Antibody Fv variants against sulfurtransferase TusD

An aspartate sits in a short loop near the C-terminus of TusD, a sulfurtransferase from Gammaproteobacteria, between a leucine-bearing helix and a strand that begins with arginine. This patch is the target of the antibody Fv described here. All structures and outcomes are computed, and none has been tested experimentally.

Target sequence: MKLRYCLLVTGPAYGTQQASAAYQFALALLAAGHQLDSIFFYREGVLNGNQLSAPASDEFDLVRAWQRLAVDNQVALNVCVAAALRRGVIDGDEARNQGGEFANLQSGFALTGLGSLAEASLTCDRLVQF

Starting Fv: VH: QVQLQESGPGLVKPSETLSLTCTVSGFSVIGNRLHWVRQAPGKGLEWLGVIWDDIITYYNTPFTSRLTISVDTSKNQFSLKLSSVTAADTAVYYCARAEWMALDHWGQGTLVTVSS VL: EIVLTQSPDFQSVTPKEKVTITCRASQSVDELLHWYQQKPDQSPKLLIKHASYLESGIPSRFSGSGSGTDFTLTINSLEAEDAATYYCQQTHSALRTFGQGTKLEIK

Predicted complex (target, then binder):
């Protein structure tokens, strides 16, 4: 049976295995023929959308990998706005609101509220947390 | 083996708060979508709401101002509080789990009567 | 709100007959329609998920079909133990709704 998935990612891109495990799970579910509608980044997970983050030389470049996965598979990459702002991850609108011009949200990600997560979790077949 | 069981007072006075607990075994309240459903005597099933962890709650429209669903991870339980009850809230209350959207496991149900 | 209307409300049936119950949604719910059985003084039990997928442990005489707005639950050879109330439920919307129920009684 083909299922529709949403993922919740609460760990940062680097220094732990939470986000990399989510990425491997996303690849596996897509290879199995399931649909991945969206990934929601919450708490420390918002750091997956920080374009200024760099992996160690022996680490996978997960921030770019998320962007490629989203483009290739039409997956929404949703970042909790409150958690992102608290951790210094901002888009162009928020940069202007703070009186600056520079945004660090990686291309392909969008800042969203917890309402988006609630809608996704209640209308997809399965929500998996990492 | 997956099990859910409701517990709480069977009698509640009008205007007070109805409080129920669902104890689960065979799975964790973390990572599962957990629901409350009720059934007034002789009536159909009425969906009340859902919780996923302590992050997401969603309540049926008539209940948004009166209903709270919460999780206690240390006890592997989730609960329902319904404030300002009236006789119309007399029902059998069920807790249930949805693995794949559908409610695949249900508790036995507990009758709550709202009466002076 | 998505309203589910079941037909009939009530049916008196004879064992071994084929029974058909319908559920009509006020708007498309795709295949996200589920069927439950509730025997007297018991909790509901999931029979069919996603319109047509039989839940593990449910007898093969039960089947479901449909998509969009029109759905059918079929009992191909009714048994006495199938006397119960049957409910459809949609999960296409965050706001879950049930049909009003169809009561089957044995003649």
């Amino acid at each position: 049976m083909k299922l529709r998935y949403c993922l919740l990612v609460t760990g940062p891109a680097y220094g732990t295995q939470q986000a990399s495990a989510a990425y491997q799970f996303a690849l596996a579910l897509l290879a199995a023929g399931h649909q991945l509608d969206s990934i929601f980044f919450y708490r420390e997970g918002v750091l997956n959308g920080n374009q200024l983050s760099a992996p160690a030389s022996d680490e996978f470049d997960l921030v770019r990998a998320w962007q490629r996965l989203a483009v290739d598979n039409q997956v929404a990459l949703n970042v909790c706005v409150a958690a992102a702002l608290r951790r210094g991850v901002i888009d162009g609108d928020e940069a202007r609101n703070q009186g600056g011009e520079f945004a660090n949200l990686q291309s392909g990600f969008a800042l969203t509220g917890l309402g988006s997560l609630a809608e996704a979790s209640l209308t997809c077949d399965r929500l998996v947390q990492f | 083996q997956v099990q859910l069981q409701e517990s709480g007072p069977g009698l509640v006075k009008p205007s007070e708060t109805l409080s129920l607990t669902c104890t689960v075994s065979g799975f964790s309240v973390i990572g599962n979508r957990l629901h409350w459903v009720r059934q007034a005597p002789g009536k159909g099933l009425e969906w009340l709401g859902v919780i996923w962890d302590d992050i997401i709650t969603y309540y049926n429209t008539p209940f948004t101002s009166r209903l709270t669903i919460s999780v206690d991870t240390s006890k592997n339980q989730f609960s329902l509080k319904l404030s300002s009850v009236t006789a119309a809230d007399t029902a059998v209350y069920y807790c249930a789990r949805a693995e794949w959207m559908a409610l695949d496991h249900w508790g036995q149900g507990t009758l709550v009567t709202v009466s002076s | 709100e998505i309203v589910l209307t079941q037909s009939p409300d009530f049916q008196s049936v004879t064992p071994k007959e084929k029974v058909t119950i319908t559920c009509r949604a006020s708007q498309s719910v795709d295949e996200l329609l589920h069927w439950y059985q509730q025997k007297p003084d018991q909790s509901p039990k999931l029979l069919i998920k996603h319109a047509s997928y039989l839940e593990s442990g449910i007898p093969s005489r039960f089947s479901g079909s449909g998509s969009g707005t029109d759905f059918t639950l079929t009992i191909n050879s009714l048994e006495a133990e199938d006397a119960a109330t049957y409910y459809c439920q949609q999960t296409h919307s965050a706001l879950r709704t049930f049909g009003q129920g169809t009561k089957l009684e044995i003649k």

Numbering is sequential along each chain and follows no antibody scheme. Each candidate is made from the reference, the best design so far, and compared with it. The starting Fv is the first reference.

In the event of light-chain R96→L, predicted affinity for the target decreases. The arginine hydrogen-bonds to the backbone of target L122, which a leucine side chain cannot do. That loss is a plausible cause, though the candidate has no reliable modelled position on TusD.

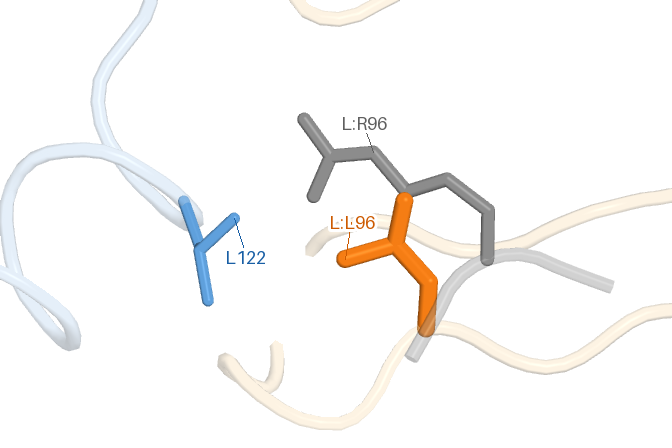
Light-chain R96→L beside target L122, with the old side chain gray, the new one orange and the target blue. Dashes in these pictures mark polar contacts in a single prediction; the text follows the consensus of the predictions, so the two can differ.

Think of heavy-chain M101→R with light-chain E31→S as a predicted downgrade to binding. The methionine lies against target T123, C124 and D125, while the glutamate has no steady partner. The new complex is too uncertain to interpret, and neither mutation can be blamed alone.

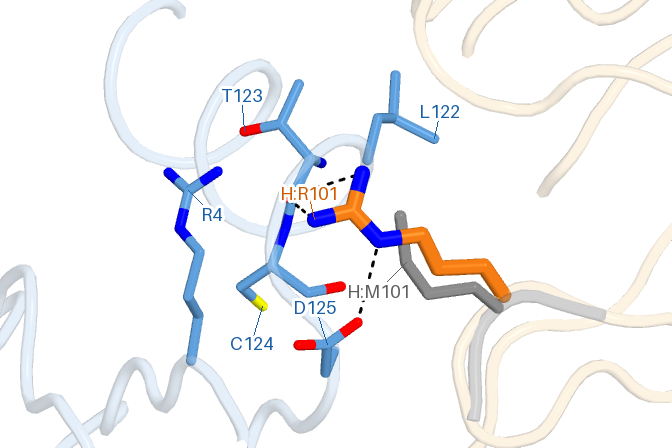
Heavy-chain M101→R with target R4 and L122 through D125.

Following heavy-chain Y58→L and light-chain Y53→E, the target is expected to be bound less well than by the reference. The tyrosines rest on target L122 and M1, respectively. Removing both rings may uncover these nonpolar side chains, but no dependable structure is available to confirm it.

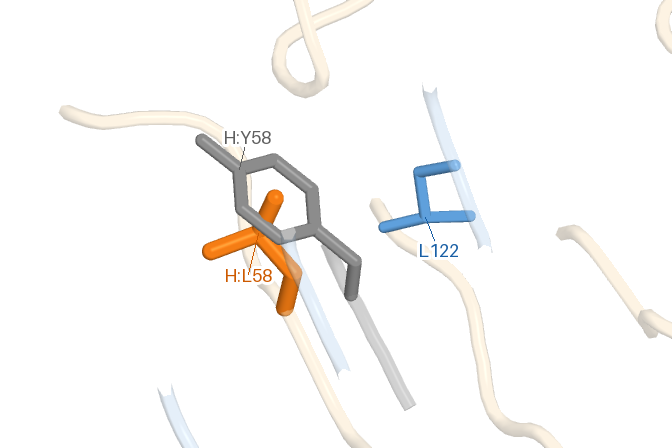
Heavy-chain Y58→L beside target L122.

With light-chain Y53→S alone, computed affinity drops. The candidate cannot be placed with confidence, but serine is presumably too small to cover target M1 as the tyrosine ring does.

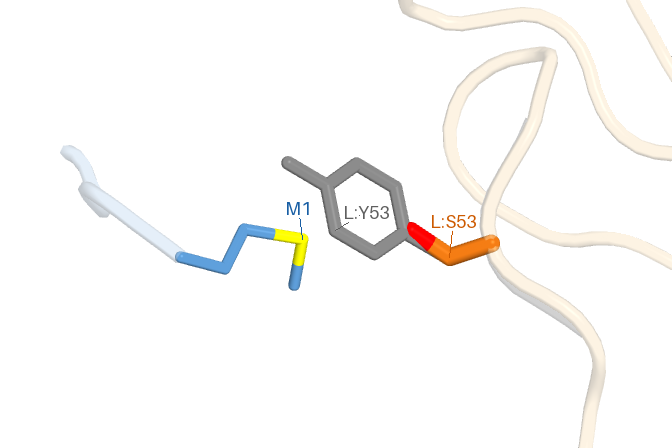
Light-chain Y53→S near target M1, overlaid on the reference pose.

Think of heavy-chain R33→M as a large upgrade to predicted binding. The arginine hydrogen-bonds to the backbone of target S121, C124 and D125, whereas methionine nestles against target S121, L122 and L127. A flexible, uncharged side chain probably suits these leucines and avoids the cost of burying a charge. Elsewhere, heavy-chain Y58 gains a hydrogen bond to target E119, and target R4 gains a salt bridge with light-chain E31 and contact with light-chain L32. This candidate becomes the reference.

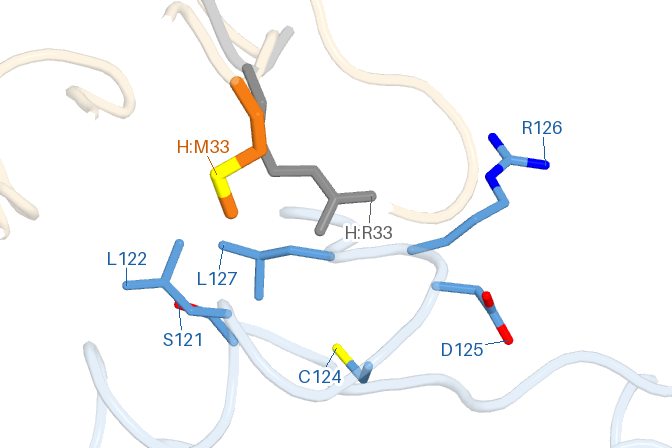
Heavy-chain R33→M with target S121, L122, C124, D125 and L127.

Following light-chain H50→K, the target is predicted to be bound about as well as by the reference, which stays in place. Histidine touches target M1 and hydrogen-bonds to target D125, while lysine forms a salt bridge with that aspartate. The charge pair may offset the loss of the M1 contact and of the light-chain contacts with target R4.

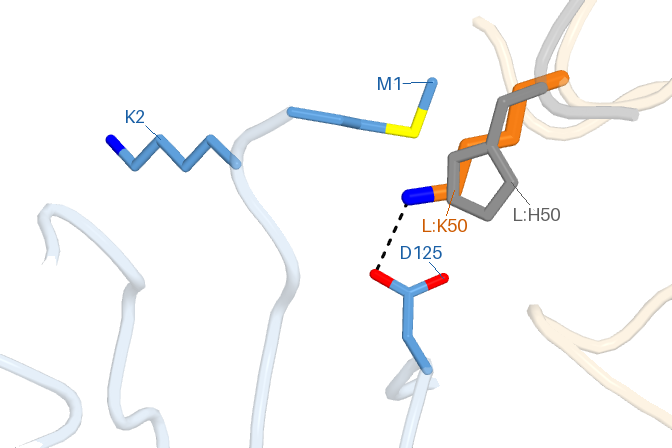
Light-chain H50→K with target M1, K2 and D125.

In the event of light-chain H50→N, modelled affinity falls sharply. Asparagine holds neither target M1 nor D125, heavy-chain M33 leaves target S121, and the light chain releases target R4. Since the lysine candidate also gives up R4, the likelier problem is a side chain too short to reach either partner.

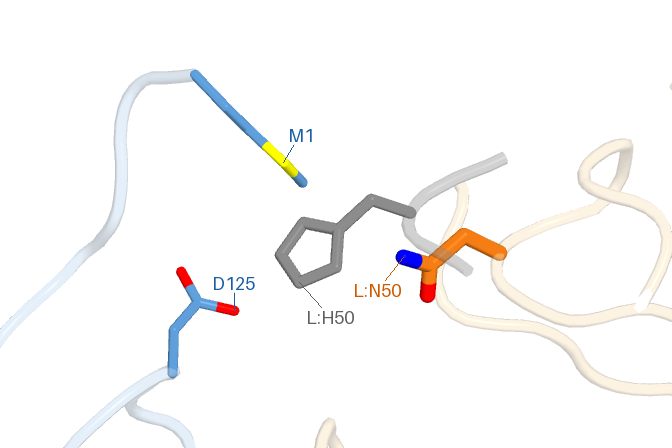
Light-chain H50→N with target M1 and D125.

Think of light-chain Y53→F with light-chain A94→N as a major downgrade to predicted binding. In the reference, the tyrosine meets target M1 and the alanine meets target L122. Phenylalanine keeps the ring, while asparagine brings a larger, polar group next to a leucine. The latter looks more disruptive, but the mutations are not separated and the candidate's placement is unreliable.

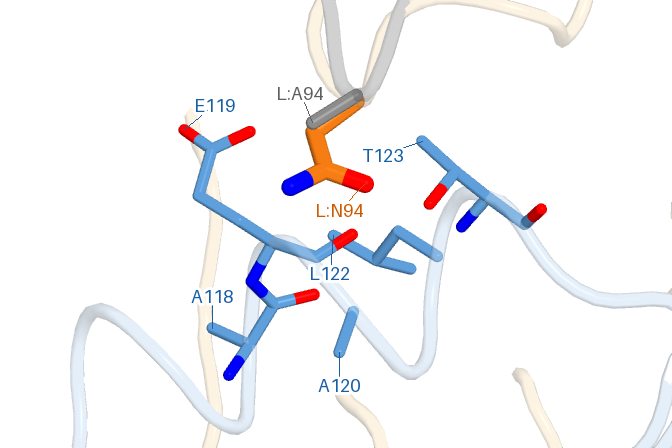
Light-chain A94→N near target A118, E119, L122 and T123, overlaid on the reference pose.

Following heavy-chain W100→K and light-chain H50→Y, the target is expected to be bound far more weakly. The tryptophan spreads over target M1, L3, D125 and R126, and lysine trades that coverage for a positive charge close to R126. The tyrosine preserves the histidine's contacts, which points to the lysine as the likelier cause, though the light-chain contacts with target R4 also disappear.

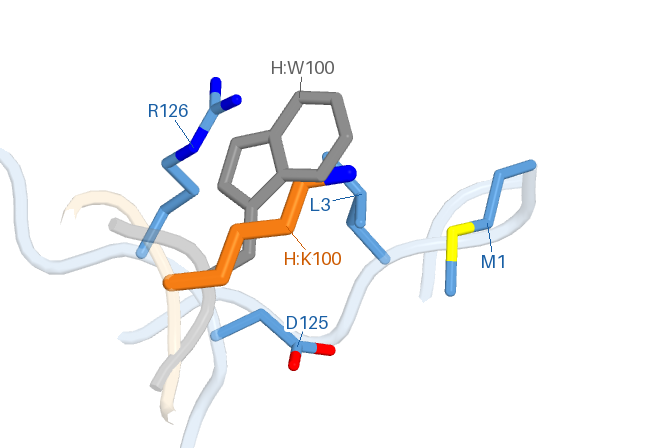
Heavy-chain W100→K with target M1, L3, D125 and R126.

In the event of heavy-chain M33→E with light-chain L32→Y, predicted affinity roughly stays put. Glutamate only grazes target L122, giving up the methionine's packing. Where the leucine touches target R4, tyrosine instead lies against target D125 and hydrogen-bonds to it. Heavy-chain W100 also gains a hydrogen bond to D125, and heavy-chain I55 reaches target R43. Meanwhile, heavy-chain W52 loses target L8, heavy-chain M101 loses D125 and light-chain E31 loses R4. Gains and losses may cancel, and neither mutation is carried forward from this candidate.

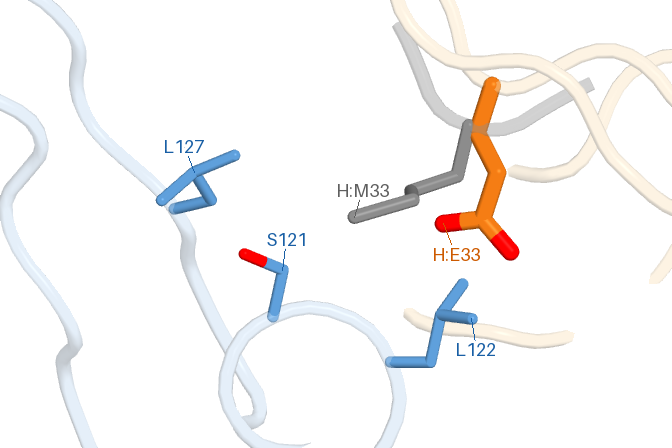
Heavy-chain M33→E with target S121, L122 and L127.

Think of heavy-chain D53→L with heavy-chain M101→V as a steep downgrade to computed binding. The aspartate only brushes target Q129, whereas the methionine runs along target T123 to D125. Short, branched valine may fail to span that stretch, but without a trustworthy structure either mutation could be responsible.

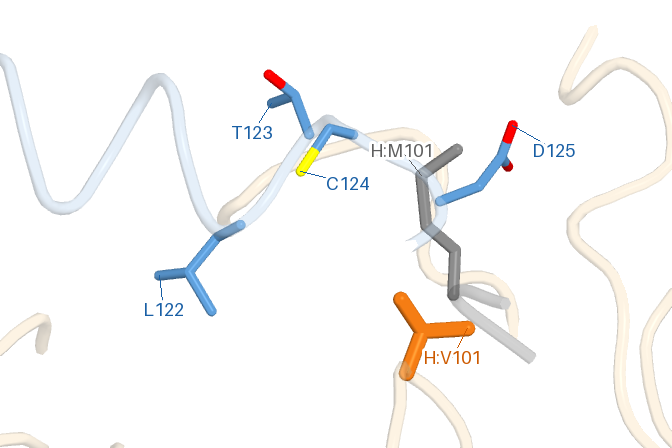
Heavy-chain M101→V with target L122 through D125.

Following heavy-chain I56→L and M101→Q, the target is predicted to be bound much less well than by the reference. Leucine keeps the contacts with target L117 and A118. Glutamine still touches target C124 and D125 and adds a hydrogen bond to D125, but loses target T123, while heavy-chain M33 slips off target S121. These modest changes do not readily explain so large a drop.

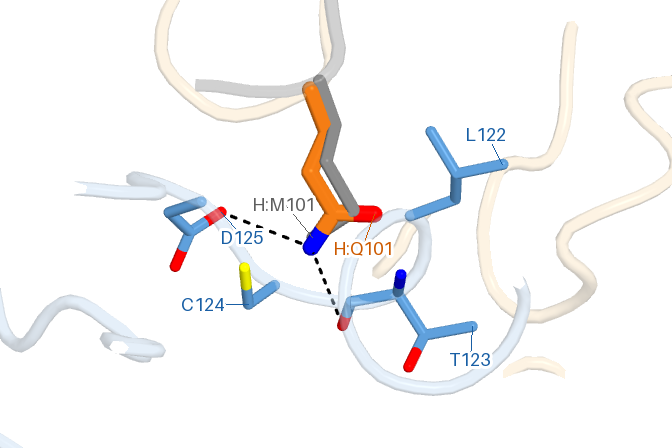
Heavy-chain M101→Q with target L122 through D125.

In the event of heavy-chain W100→E with M101→R, predicted affinity increases, making this candidate the reference. Glutamate covers less than tryptophan but keeps target L3 and forms a salt bridge with target R126. Arginine retains the methionine's packing, hydrogen-bonds to the backbone of target T123 and C124, and forms a salt bridge with target D125. These matched charges apparently outweigh its closeness to the positive target R4, along with the light chain's loss of its R4 contacts and its H50 hydrogen bond to D125. The same arginine fares worse in the earlier candidate with heavy-chain R33 and W100 and light-chain S31, so its value may depend on its neighbors.

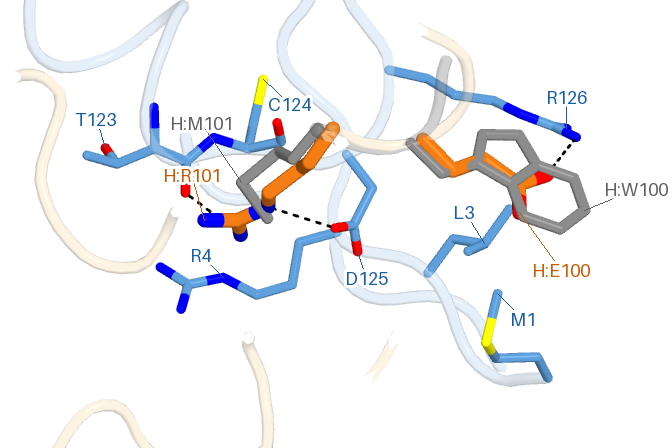
Heavy-chain W100→E and M101→R with target L3, R4 and T123 through R126.

Think of heavy-chain M33→G as a large downgrade to modelled binding. Glycine has no side chain to set against target S121, L122 and L127, and probably leaves a gap. Heavy-chain R101 also loses its hydrogen bond to the target C124 backbone. New contact between heavy-chain W52 and target S121, and a salt bridge from heavy-chain E99 to target R126, do not appear to compensate.

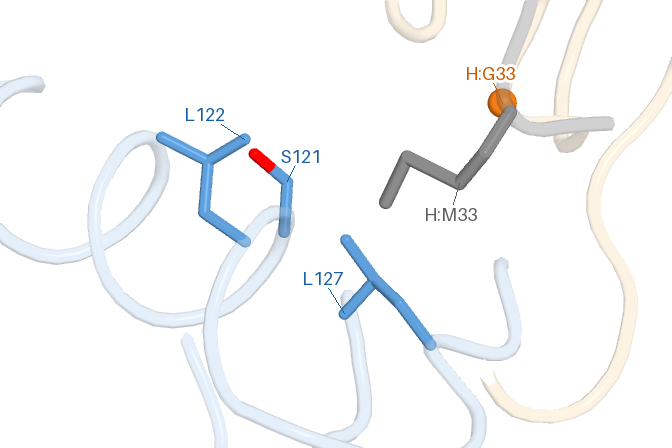
Heavy-chain M33→G with target S121, L122 and L127.

Following heavy-chain E100→R and light-chain Y53→V, the target is expected to be bound more weakly than by the reference. Arginine still touches target L3 but replaces the salt bridge to target R126 with a like charge. Valine loses the tyrosine's hold on target M1, and heavy-chain R101 loses its packing against target D125. Both repulsion and lost surface plausibly contribute.

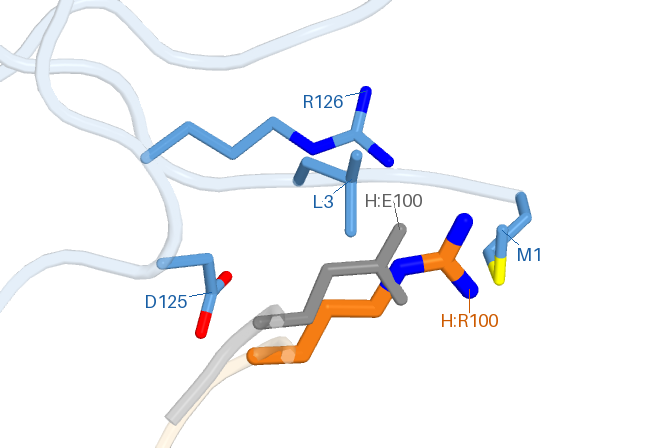
Heavy-chain E100→R with target M1, L3, D125 and R126.

In the event of heavy-chain I56→V with light-chain R96→I, computed affinity decreases greatly. Valine shortens the side chain that meets target A118, and isoleucine cannot reproduce the arginine's hydrogen bond to the target L122 backbone. The new arrangement is uncertain, but the result agrees with light-chain R96→L in suggesting that this bond matters.

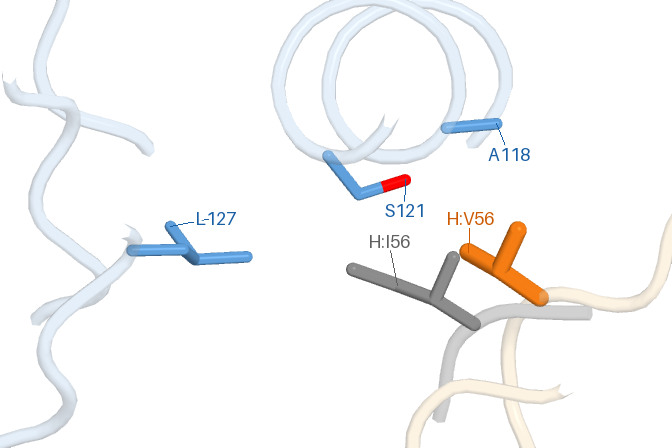
Heavy-chain I56→V with target A118, S121 and L127.

Think of heavy-chain E100→L with light-chain L32→Y as a predicted upgrade to binding, and both are kept. The new leucine gives up the salt bridge but lies against both target L3 and R126, suggesting that nonpolar contact can serve here in place of a charge pair. The tyrosine only skims target R4 and D125, much as its predecessor skims D125. The contacts hint at the heavy-chain mutation, but the two effects are not separated.

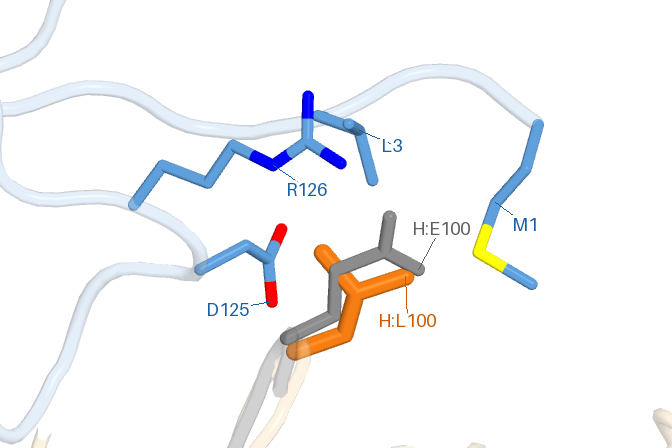
Heavy-chain E100→L with target M1, L3, D125 and R126.

This last candidate is the best overall, with a confidently modelled interface and far better predicted binding than the starting Fv. It differs from the start by heavy-chain R33→M, W100→L and M101→R, and light-chain L32→Y.

Final Fv: VH: QVQLQESGPGLVKPSETLSLTCTVSGFSVIGNMLHWVRQAPGKGLEWLGVIWDDIITYYNTPFTSRLTISVDTSKNQFSLKLSSVTAADTAVYYCARAELRALDHWGQGTLVTVSS VL: EIVLTQSPDFQSVTPKEKVTITCRASQSVDEYLHWYQQKPDQSPKLLIKHASYLESGIPSRFSGSGSGTDFTLTINSLEAEDAATYYCQQTHSALRTFGQGTKLEIK

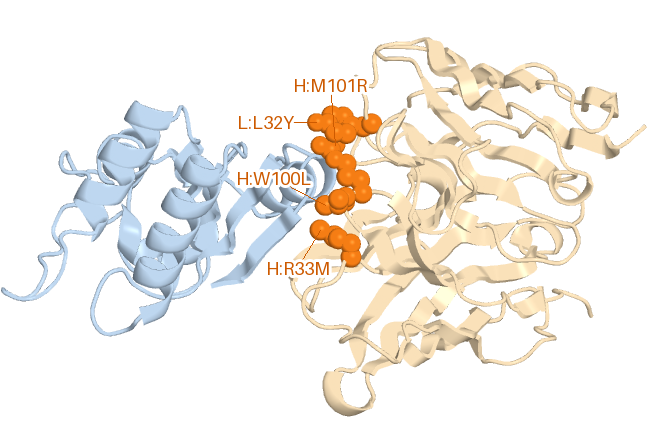
The whole final complex, with TusD pale blue, the Fv pale orange and side chains that differ from the start as orange spheres.

The predictions favor a binder that covers TusD's nonpolar side chains and offers hydrogen-bond donors where its helix runs into the aspartate loop. Heavy-chain position 33 suits a long nonpolar residue such as methionine, against target S121 and L127. Around it, heavy-chain W52 covers target L8, L127 and Q129, heavy-chain I56 meets target L117 and A118, and heavy-chain V50 and Y58 join light-chain A94 around target L122. Arginine is favored at light-chain 96 for the target L122 backbone, and at heavy-chain 101 for target T123 to D125 when heavy-chain 100 is leucine or glutamate. Near target M1, the predictions favor tyrosine at light-chain 53 and a residue at light-chain 50 that reaches target M1 or D125, such as histidine or lysine.

They disfavor arginine or glycine at heavy-chain 33, asparagine at light-chain 50, small residues at light-chain 53 and aliphatic ones at light-chain 96. On the evidence of paired mutations only, they also disfavor valine or glutamine at heavy-chain 101 and a positive charge at heavy-chain 100, next to target R126.